The face of RelG that this binder covers is a mix of oil and charge. Parts of two helices lie side by side, with greasy side chains in the groove between them and acidic and basic ones along the rims, and an edge of β-strand runs close by. RelG is a bacterial toxin, and the binder is a nanobody, a single antibody domain that reaches its target mostly through three loops, CDR1, CDR2 and CDR3. Everything below is computed: a structure prediction model built each complex, and a score of the modelled interface, not a laboratory assay, decided how each variant ranked.

Target, the toxin RelG: MGYKVTWHETAVEDLRRLDEAGAREFVDKVDDHLSEDPLALGKPLKGIFRGLFRYRCGDYRVIYSIDRQEERLVVLTVGHGKEVYRKPG

Starting nanobody: QVQLVQSGGGLVQAGGSLRLSCAASVRLSDLLYIGWYRQAPGKQRELVADILSFGLALYADSGKGRFTISRDNAKNTVYLQMNRLKPEDTAVYYCHAKTRGGGGIEAWGQGTQVTVSS

Computed backbone of the complex, before any changes:
């Protein structure tokens, strides 16, 4: 019983910057692992990003939101290390 | 179970074009990704192109700019349009897919020979 993963267009644009292997590995990791327990596997963000979560996949960080009622996970941004800091729209 | 049935392929002159098709036994929206691998004699199977569940197409460098992957959701079919073919593109092409969700099931098509003559 996992969350249904949805990809915001900003995350899709971020994925275009990865090579094929990186994008595939990342998509697999989110779909296979993060979706199973996104509240436990991610870390909640604070401040103006309150309500969002982050998850680390290799050298990249993922920012996502969770709708617990609908059991949906929305990936908002994907970035490299500390440079990932984009407000979702 | 996911079944992938391929069609297309064959012999073509260098510079020519071919379109491969792969029909899935499930809705394409149920797949995490679907695309093509190829294997030339004496080489390892390599990814050619994928299309992800949300529509993003990914291409290996070998076919980038020459190959286009697309899908027809109503027919549960994906297509690989291969233009400006080179003898180096000669290989058996395999459709490959993985279902969505943890522990997703992978499936392979039967393989289609593409031969590009110089």
């Amino acid at each position: 019983m996992g969350y249904k993963v949805t990809w915001h267009e900003t995350a899709v644009e971020d994925l275009r910057r990865l090579d094929e292997a990186g994008a595939r590995e990342f998509v697999d990791k989110v779909d296979d692992h993060l979706s199973e327990d996104p509240l436990a596997l991610g870390k909640p963000l604070k401040g103006i990003f309150r309500g969002l979560f982050r998850y680390r996949c290799g050298d990249y960080r993922v920012i996502y939101s969770i709708d617990r009622q609908e059991e949906r996970l929305v990936v908002l941004t994907v970035g490299h290390g500390k440079e990932v800091y984009r407000k979702p729209g | 179970q996911v079944q992938l049935v391929q069609s297309g392929g064959g012999l073509v002159q260098a510079g020519g074009s071919l379109r491969l098709s792969c029909a899935a036994s499930v809705r394409l929206s149920d797949l995490l990704y679907i695309g093509w691998y190829r294997q030339a004699p004496g080489k390892q199977r390599e990814l050619v192109a994928d299309i992800l569940s949300f529509g993003l197409a990914l291409y290996a460098d070998s076919g980038k700019g020459r190959f286009t992957i697309s899908r027809d959701n109503a027919k549960n079919t994906v297509y690989l349009q291969m233009n400006r073919l080179k003898p180096e593109d000669t290989a058996v092409y395999y459709c490959h897919a993985k279902t969505r969700g943890g522990g997703g099931i992978e499936a392979w098509g039967q393989g289609t020979q593409v031969t590009v003559s110089s």

Residues are numbered sequentially along each chain as shown, not by an antibody scheme.

In the starting model, Phe54 in the binder's CDR2 sat in a greasy patch made by the target's Trp7, Val12, Leu15 and Val27. Around it was a ring of polar contacts. The binder's Asp50 formed a salt bridge with the target's Arg24, Tyr33 in CDR1 hydrogen-bonded to Arg24 and Asp28, and Lys98 in CDR3 formed salt bridges with Asp28 and Asp32. Further along CDR3, Arg100 and Gly101 hydrogen-bonded to the target's Val5 and Asp31.

The first variant went straight to the greasy patch with Phe54Tyr. The mutation keeps the aromatic ring but adds a hydroxyl group, at a residue that touched Trp7, Val12, Leu15 and Val27. It ranked far worse than the parent sequence, which stayed as it was. The model no longer placed the complex with confidence, so there are no new contacts to read. A likely reason is that a polar hydroxyl was poorly suited to surroundings this oily.

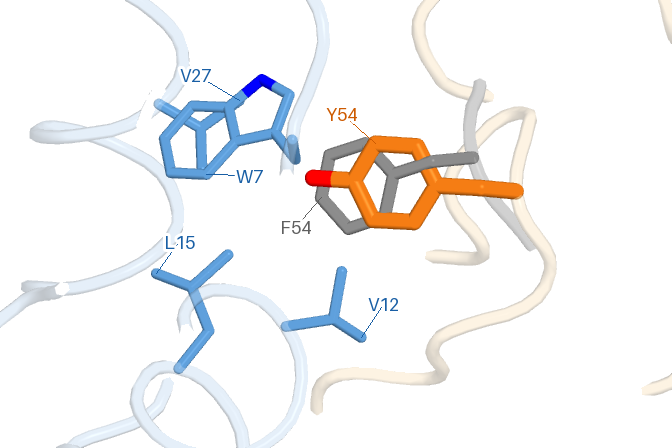
Close-up of Phe54Tyr, with the old side chain in gray, the new one in orange and the target's Trp7, Val12, Leu15 and Val27 in blue. Throughout, dashed lines are the polar contacts of just the one model drawn; some don't hold up in repeat predictions, and the text doesn't count them.

Next came Gly103Arg in CDR3. The glycine made only marginal contact with the target's Asp32, and the mutation put a long, positively charged side chain near an acidic stretch of the target. The calculation found it roughly neutral, and the parent sequence was kept. Arg103 made no lasting contact with the target, which fits a side chain that stayed in solvent and neither helped nor hurt.

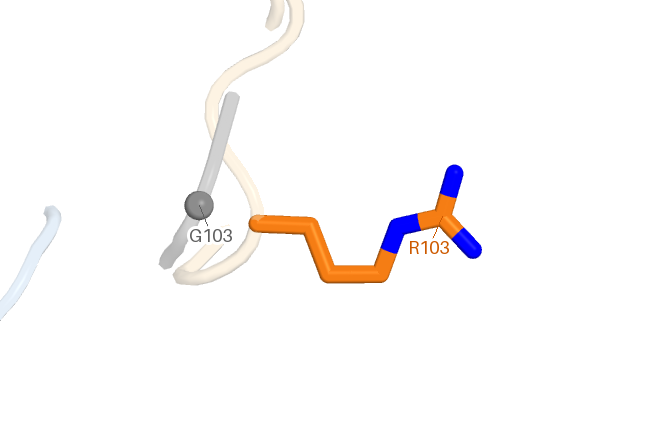
Close-up of Gly103Arg, where no target residue is close enough to be drawn.

The third variant, Ser53Phe, changed the residue just before Phe54. Ser53 is small and polar, and it had no steady contact with the target. The mutation was strongly favored by the calculation and became the new parent sequence. The nanobody shifted on the target, and Phe53 now packed against Trp7, Leu15 and Val27. Phe54 gave up Trp7 and Val12 but kept Leu15, and its backbone gained a hydrogen bond to Arg16. Leu52 picked up contacts with Ala23 and Arg24, while Tyr33 lost its hydrogen bond to Arg24. The gain probably comes from a large aromatic ring filling the greasy patch where a serine had contributed nothing.

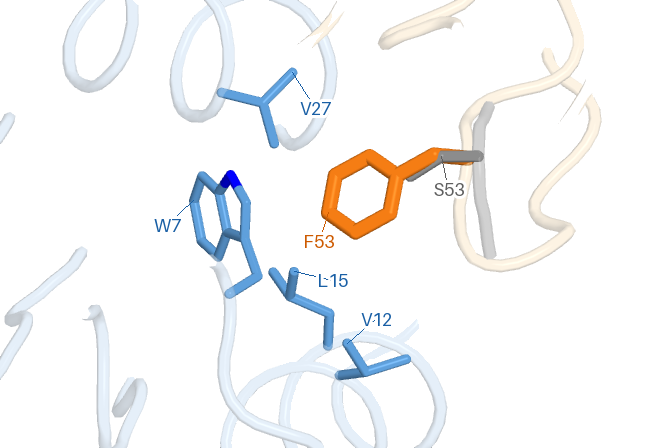
Close-up of Ser53Phe, with the old binder laid onto the new pose and the target's Trp7, Val12, Leu15 and Val27 drawn.

Attention then moved to CDR1 with Tyr33Gln. In the new parent sequence, Tyr33 lay against the target's Arg24 and Asp28 and hydrogen-bonded to Asp28. Glutamine can still hydrogen-bond, but it is smaller and has no ring. The variant was predicted to destabilize the complex severely, and the parent sequence stood. No reliable pose came back. The loss suggests that hydrogen-bonding ability alone was not enough here, and that the bulk of the tyrosine mattered too.

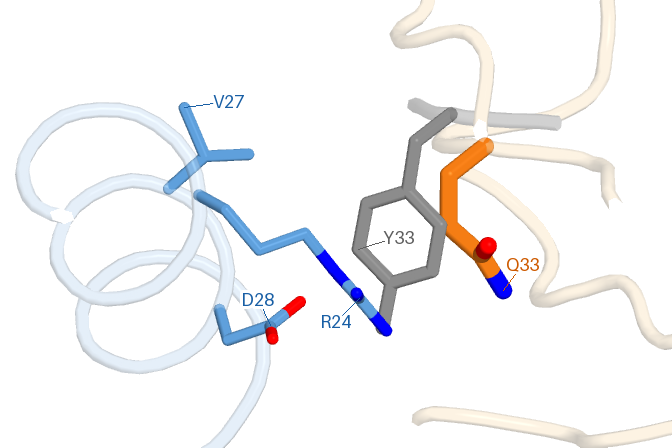
Close-up of Tyr33Gln, with the target's Arg24, Val27 and Asp28 drawn.

The same mutation returned in company, as Tyr33Gln/Leu52Arg/Ile105Val. Leu52 packed on the target's Ala23 and Arg24, whereas Ile105 in CDR3 had no steady contact. This triple variant also ranked far worse, so nothing was carried forward, and again the model gave no trustworthy arrangement. Tyr33Gln had already been very costly alone, so it may account for much of the damage. Leu52Arg also set a positive charge beside the target's Arg24, but its share cannot be separated.

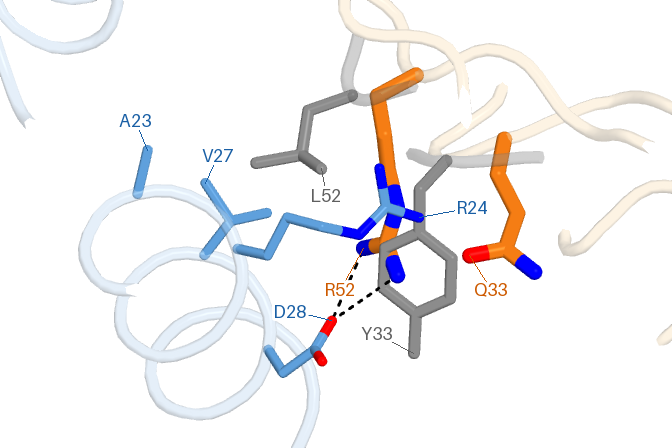
Close-up of Leu52Arg and Tyr33Gln, with the target's Ala23, Arg24, Val27 and Asp28 drawn.

Another triple followed: Phe54Val/Leu56Ile/Gly102Glu. Phe54 packed on the target's Leu15 and Arg16 and held Arg16 through a backbone hydrogen bond. Leu56 only grazed Asp19, Glu20 and Ala23, and the backbone of Gly102 hydrogen-bonded to Asp31. The combination was heavily disfavored by the calculation, and the parent sequence remained. The pose was lost, so the contacts cannot say which mutation did the harm. One plausible contributor is Gly102Glu, which brings a negative charge close to the acidic Asp31.

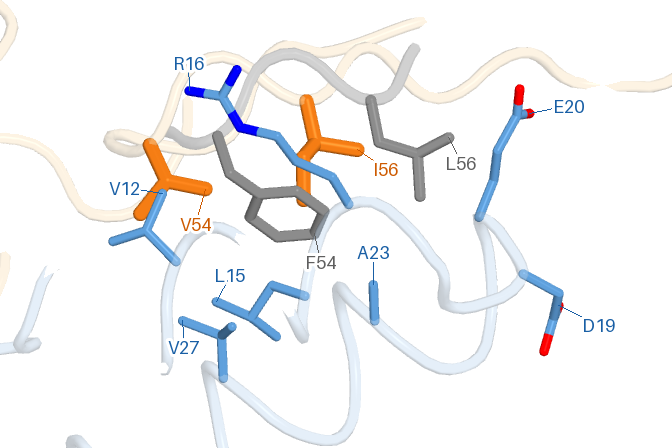
Close-up of Phe54Val and Leu56Ile, with the target's Val12, Leu15, Arg16, Asp19, Glu20, Ala23 and Val27 drawn.

Position 56 was then tested by itself with Leu56Tyr. The leucine sat at the edge of the interface, touching Asp19, Glu20 and Ala23 only lightly, and tyrosine offered more surface and a hydroxyl. This variant ranked worse, a plain loss rather than a collapse, and the parent sequence was retained. On paper the contacts improved: Tyr56 packed on Asp19, Glu20 and Ala21, and its side chain hydrogen-bonded to the backbone of Ala21. The listed contacts therefore don't explain the result.

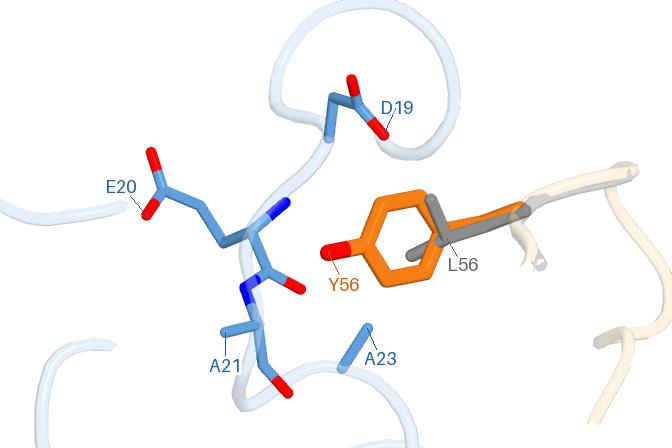
Close-up of Leu56Tyr, with the target's Asp19, Glu20, Ala21 and Ala23 drawn.

Leu56Pro came next, at the same lightly touching residue. Proline is compact and restricts the backbone of the loop that carries it. The mutation was computed to be highly unfavorable and was not kept. Pro56 had no lasting contact with the target. Since the leucine had touched so little, the larger problem may have been the rigid proline disturbing the shape of CDR2.

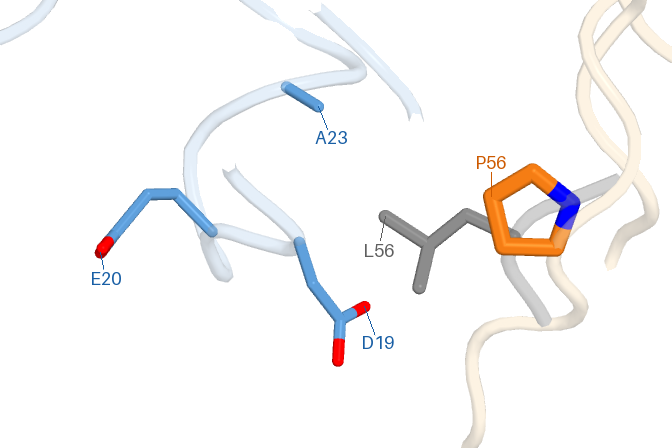
Close-up of Leu56Pro, with the target's Asp19, Glu20 and Ala23 drawn.

Phe54Tyr was then tried again, this time with Phe53 next door. Phe54 was no longer against Trp7 and Val12. It packed on Leu15 and Arg16, and its backbone hydrogen-bonded to Arg16. In this setting the mutation was predicted to improve binding, and it was carried forward into a new parent sequence. Tyr54 still packed on Leu15 and Arg16, although the backbone hydrogen bond did not register in this model. The same change had ranked far worse on the starting design. The likely difference is the surroundings: beside a charged arginine, a hydroxyl is easier to accommodate than deep among greasy side chains.

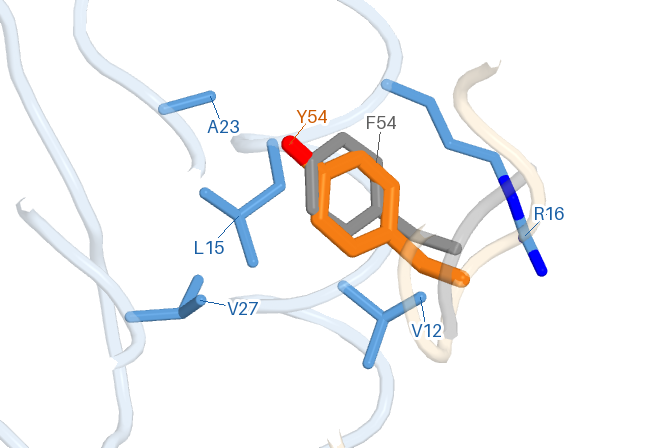
Close-up of Phe54Tyr beside Phe53, with the target's Val12, Leu15, Arg16, Ala23 and Val27 drawn.

The next variant, Leu32Asn/Gly101Tyr/Gly102Tyr, changed CDR1 and CDR3 together. Leu32 packed on the target's Val27 and Asp31. Gly101 paired backbone to backbone with Val5 and also hydrogen-bonded to Asp31 through its backbone, as did Gly102. The three changes together ranked far worse, leaving the parent sequence in place. Asn32 kept Val27 but not Asp31. Tyr101 packed on Lys4 and Val5 but lost the backbone hydrogen bonds, while Tyr102 kept its own to Asp31 and added packing on Gly2 and Tyr3. Gly103 lost a backbone hydrogen bond to Asp31. Bulky side chains may have pushed CDR3 out of its close backbone pairing, though the role of Leu32Asn can't be separated.

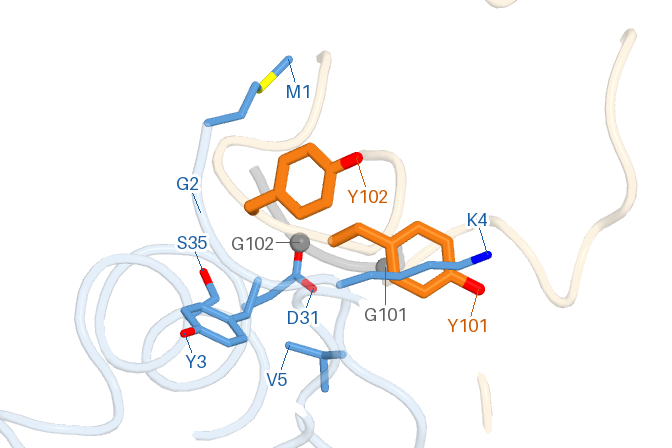
Close-up of Gly102Tyr and Gly101Tyr, with the target's Met1, Gly2, Tyr3, Lys4, Val5, Asp31 and Ser35 drawn.

Phe53Met tested whether the greasy patch needed a ring. Phe53 was packing on Trp7 and Val27, and methionine is also hydrophobic but flexible and not aromatic. It was predicted to impair binding severely, so Phe53 stayed. The complex could not be modelled with confidence. That points to the flat, rigid ring, and not just greasiness, as what suited this patch.

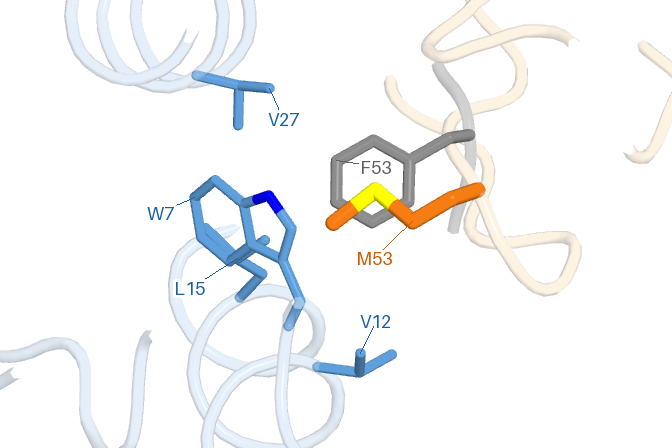
Close-up of Phe53Met, with the target's Trp7, Val12, Leu15 and Val27 drawn.

Lys98Glu reversed a charge in CDR3. Lys98 formed salt bridges with the target's Asp28 and Asp32. The reversal was very strongly disfavored, and the parent sequence was kept. No dependable pose emerged, which is in line with simple electrostatics: a glutamate facing two aspartates would be expected to repel them.

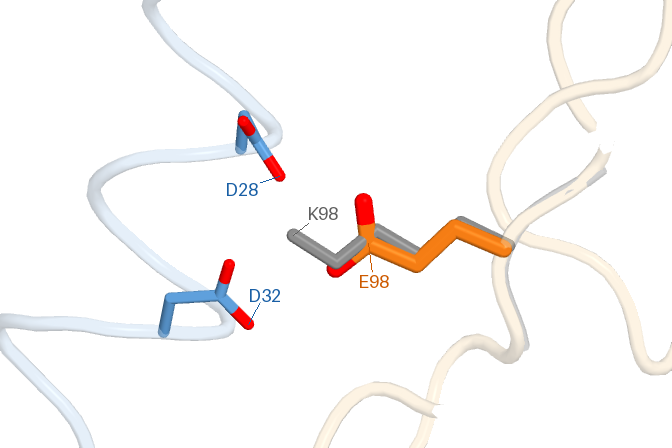
Close-up of Lys98Glu, with the variant laid onto the earlier design's pose and the target's Asp28 and Asp32 drawn.

Leu56Gln brought a polar side chain to position 56, where the leucine now only brushed Ala23. The calculation saw almost no difference, and the leucine was kept. Gln56 packed on Asp19, hydrogen-bonded to it, and formed a second hydrogen bond from its side chain to the backbone of Glu20. These contacts brought no net predicted gain, perhaps because polar groups at an exposed edge give up water to make them.

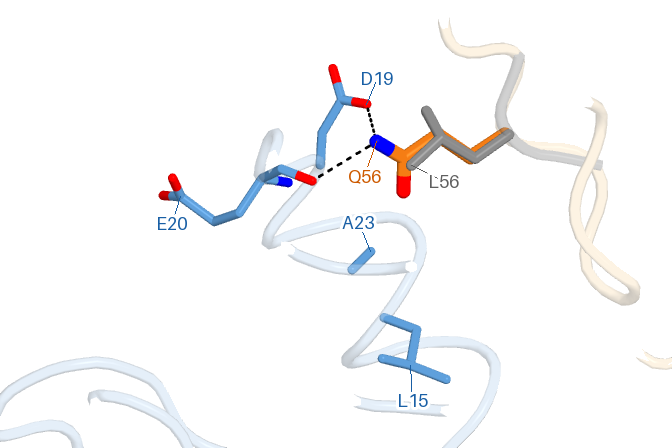
Close-up of Leu56Gln, with the target's Leu15, Asp19, Glu20 and Ala23 drawn.

Asp50Asn/Gly101Thr/Gly104Lys combined CDR2 and CDR3. Asp50 packed on Arg24 and formed a salt bridge with it, Gly101 made the backbone hydrogen bonds to Val5 and Asp31, and Gly104 came only marginally near Asp31 and Asp32. The trio was computed to be deeply unfavorable and was dropped. With no confident model, blame can't be assigned, but Asp50Asn removes the negative charge that answered Arg24, a probable part of the cost.

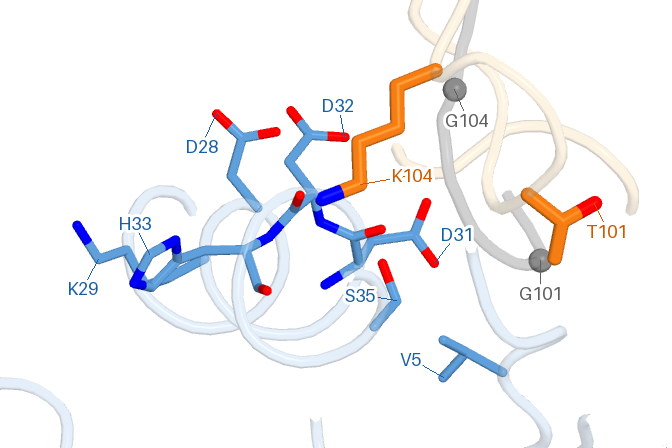
Close-up of Gly101Thr and Gly104Lys, with the variant laid onto the earlier design's pose and the target's Val5, Asp28, Lys29, Asp31, Asp32, His33 and Ser35 drawn.

Tyr33Arg/Tyr59Val/Gly103Arg revisited two familiar positions. Tyr33 packed on Arg24 and Asp28 and hydrogen-bonded to Asp28. Tyr59 had no steady contact, and Gly103 paired backbone to backbone with Asp31. Together the mutations ranked better, and all three entered the parent sequence. Arg33 formed a salt bridge with Asp28 and still packed on Arg24, despite the like charge there. Arg103 kept the backbone pairing and packed on Gly2, and Val59 touched nothing steadily. Leu47 gained contact with Arg24, and Leu52 with Val27. The new salt bridge is a reasonable source of the gain, but no variant isolated it.

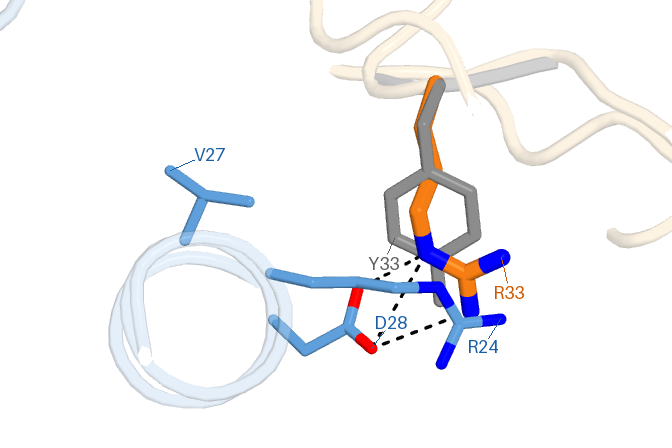
Close-up of Tyr33Arg, with the target's Arg24, Val27 and Asp28 drawn.

Leu58Phe enlarged a CDR2 residue that packed on the target's Glu20 and Arg24. The variant fell far behind the parent sequence, which was left unchanged. Phe58 held on to Arg24 but not Glu20. Around it, Arg33 and Leu47 lost their packing on Arg24, and Tyr37 lost its hydrogen bond there. New contacts appeared elsewhere, from Tyr54 to Val12, Gly102 to Tyr3 and Arg103 to Glu36. The larger ring probably crowded the cluster around Arg24.

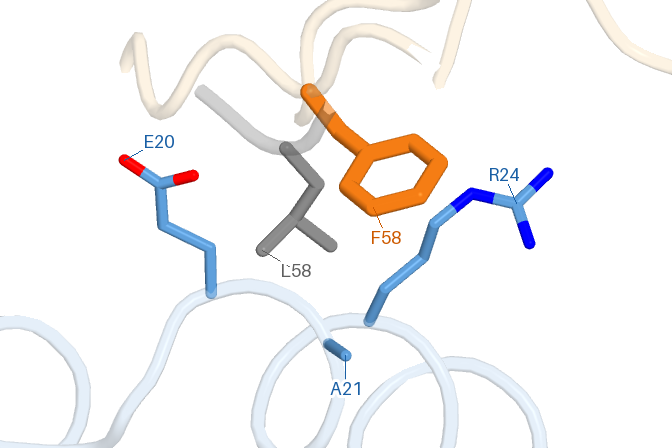
Close-up of Leu58Phe, with the target's Glu20, Ala21 and Arg24 drawn.

Leu56Val trimmed the side chain at position 56, where the leucine now packed on Glu20. Small as the change looks, it was predicted to destabilize the complex by a wide margin, and it was rejected. Val56 lost Glu20 and came only loosely near Arg16. Leu58 gained Ala21, but Asp50 lost its packing on Arg24, and Leu52 lost Ala23 and Val27. The shorter side chain may have let CDR2 settle differently, though so large a drop is not fully explained by these contacts.

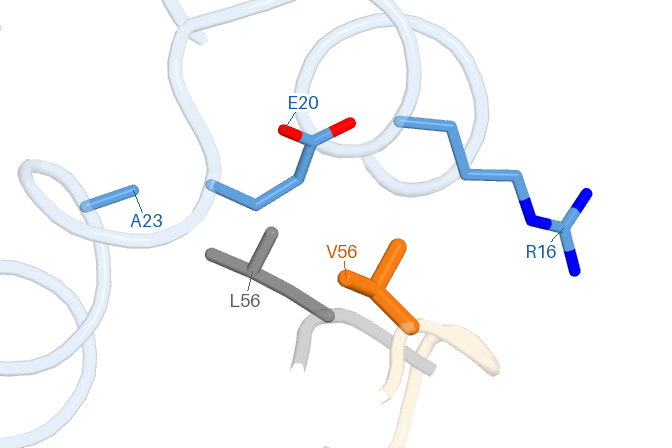
Close-up of Leu56Val, with the target's Arg16, Glu20 and Ala23 drawn.

The best design overall was therefore the parent sequence that came out of the Tyr33Arg/Tyr59Val/Gly103Arg variant. It also carries Ser53Phe and Phe54Tyr, and it ranked far better than the starting nanobody, with a confidently predicted interface.

Final nanobody: QVQLVQSGGGLVQAGGSLRLSCAASVRLSDLLRIGWYRQAPGKQRELVADILFYGLALVADSGKGRFTISRDNAKNTVYLQMNRLKPEDTAVYYCHAKTRGGRGIEAWGQGTQVTVSS

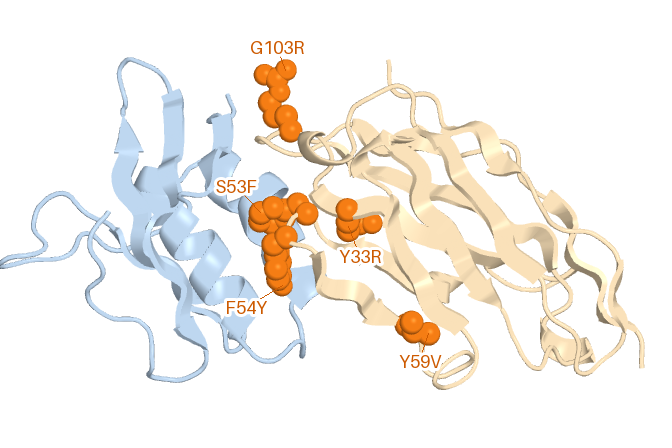
The whole final complex, with the target in pale blue, the binder in pale orange and the side chains that differ from the start as orange spheres.

What do the predictions favor against this face of RelG? First, an aromatic ring at position 53, against Trp7, Leu15 and Val27: phenylalanine was a large gain over serine, and methionine a large loss. Position 54 depends on its neighbor. Tyrosine was favored only once Phe53 was in place and residue 54 sat by Leu15 and Arg16.

Second, matched charges. Lys98 suits Asp28 and Asp32, and a negative charge there should be avoided. Asp50 answers Arg24, though its loss was tested only alongside other mutations. At position 33, glutamine was strongly disfavored, while arginine, which can pair with Asp28, arrived in a favorable trio.

Third, a careful fit along the rest of CDR2. Leucine at 58 was much preferred to phenylalanine. At 56, leucine and glutamine ranked alike, tyrosine was worse, and proline and valine were far worse, so extra contacts there are no guarantee of a better rank.

Finally, CDR3 meets Val5 and Asp31 largely through its backbone. Glycines at 101 and 102 look worth keeping, although they were replaced only in combinations. Position 103 tolerated arginine. Whether any of these nanobodies binds RelG in reality remains to be tested.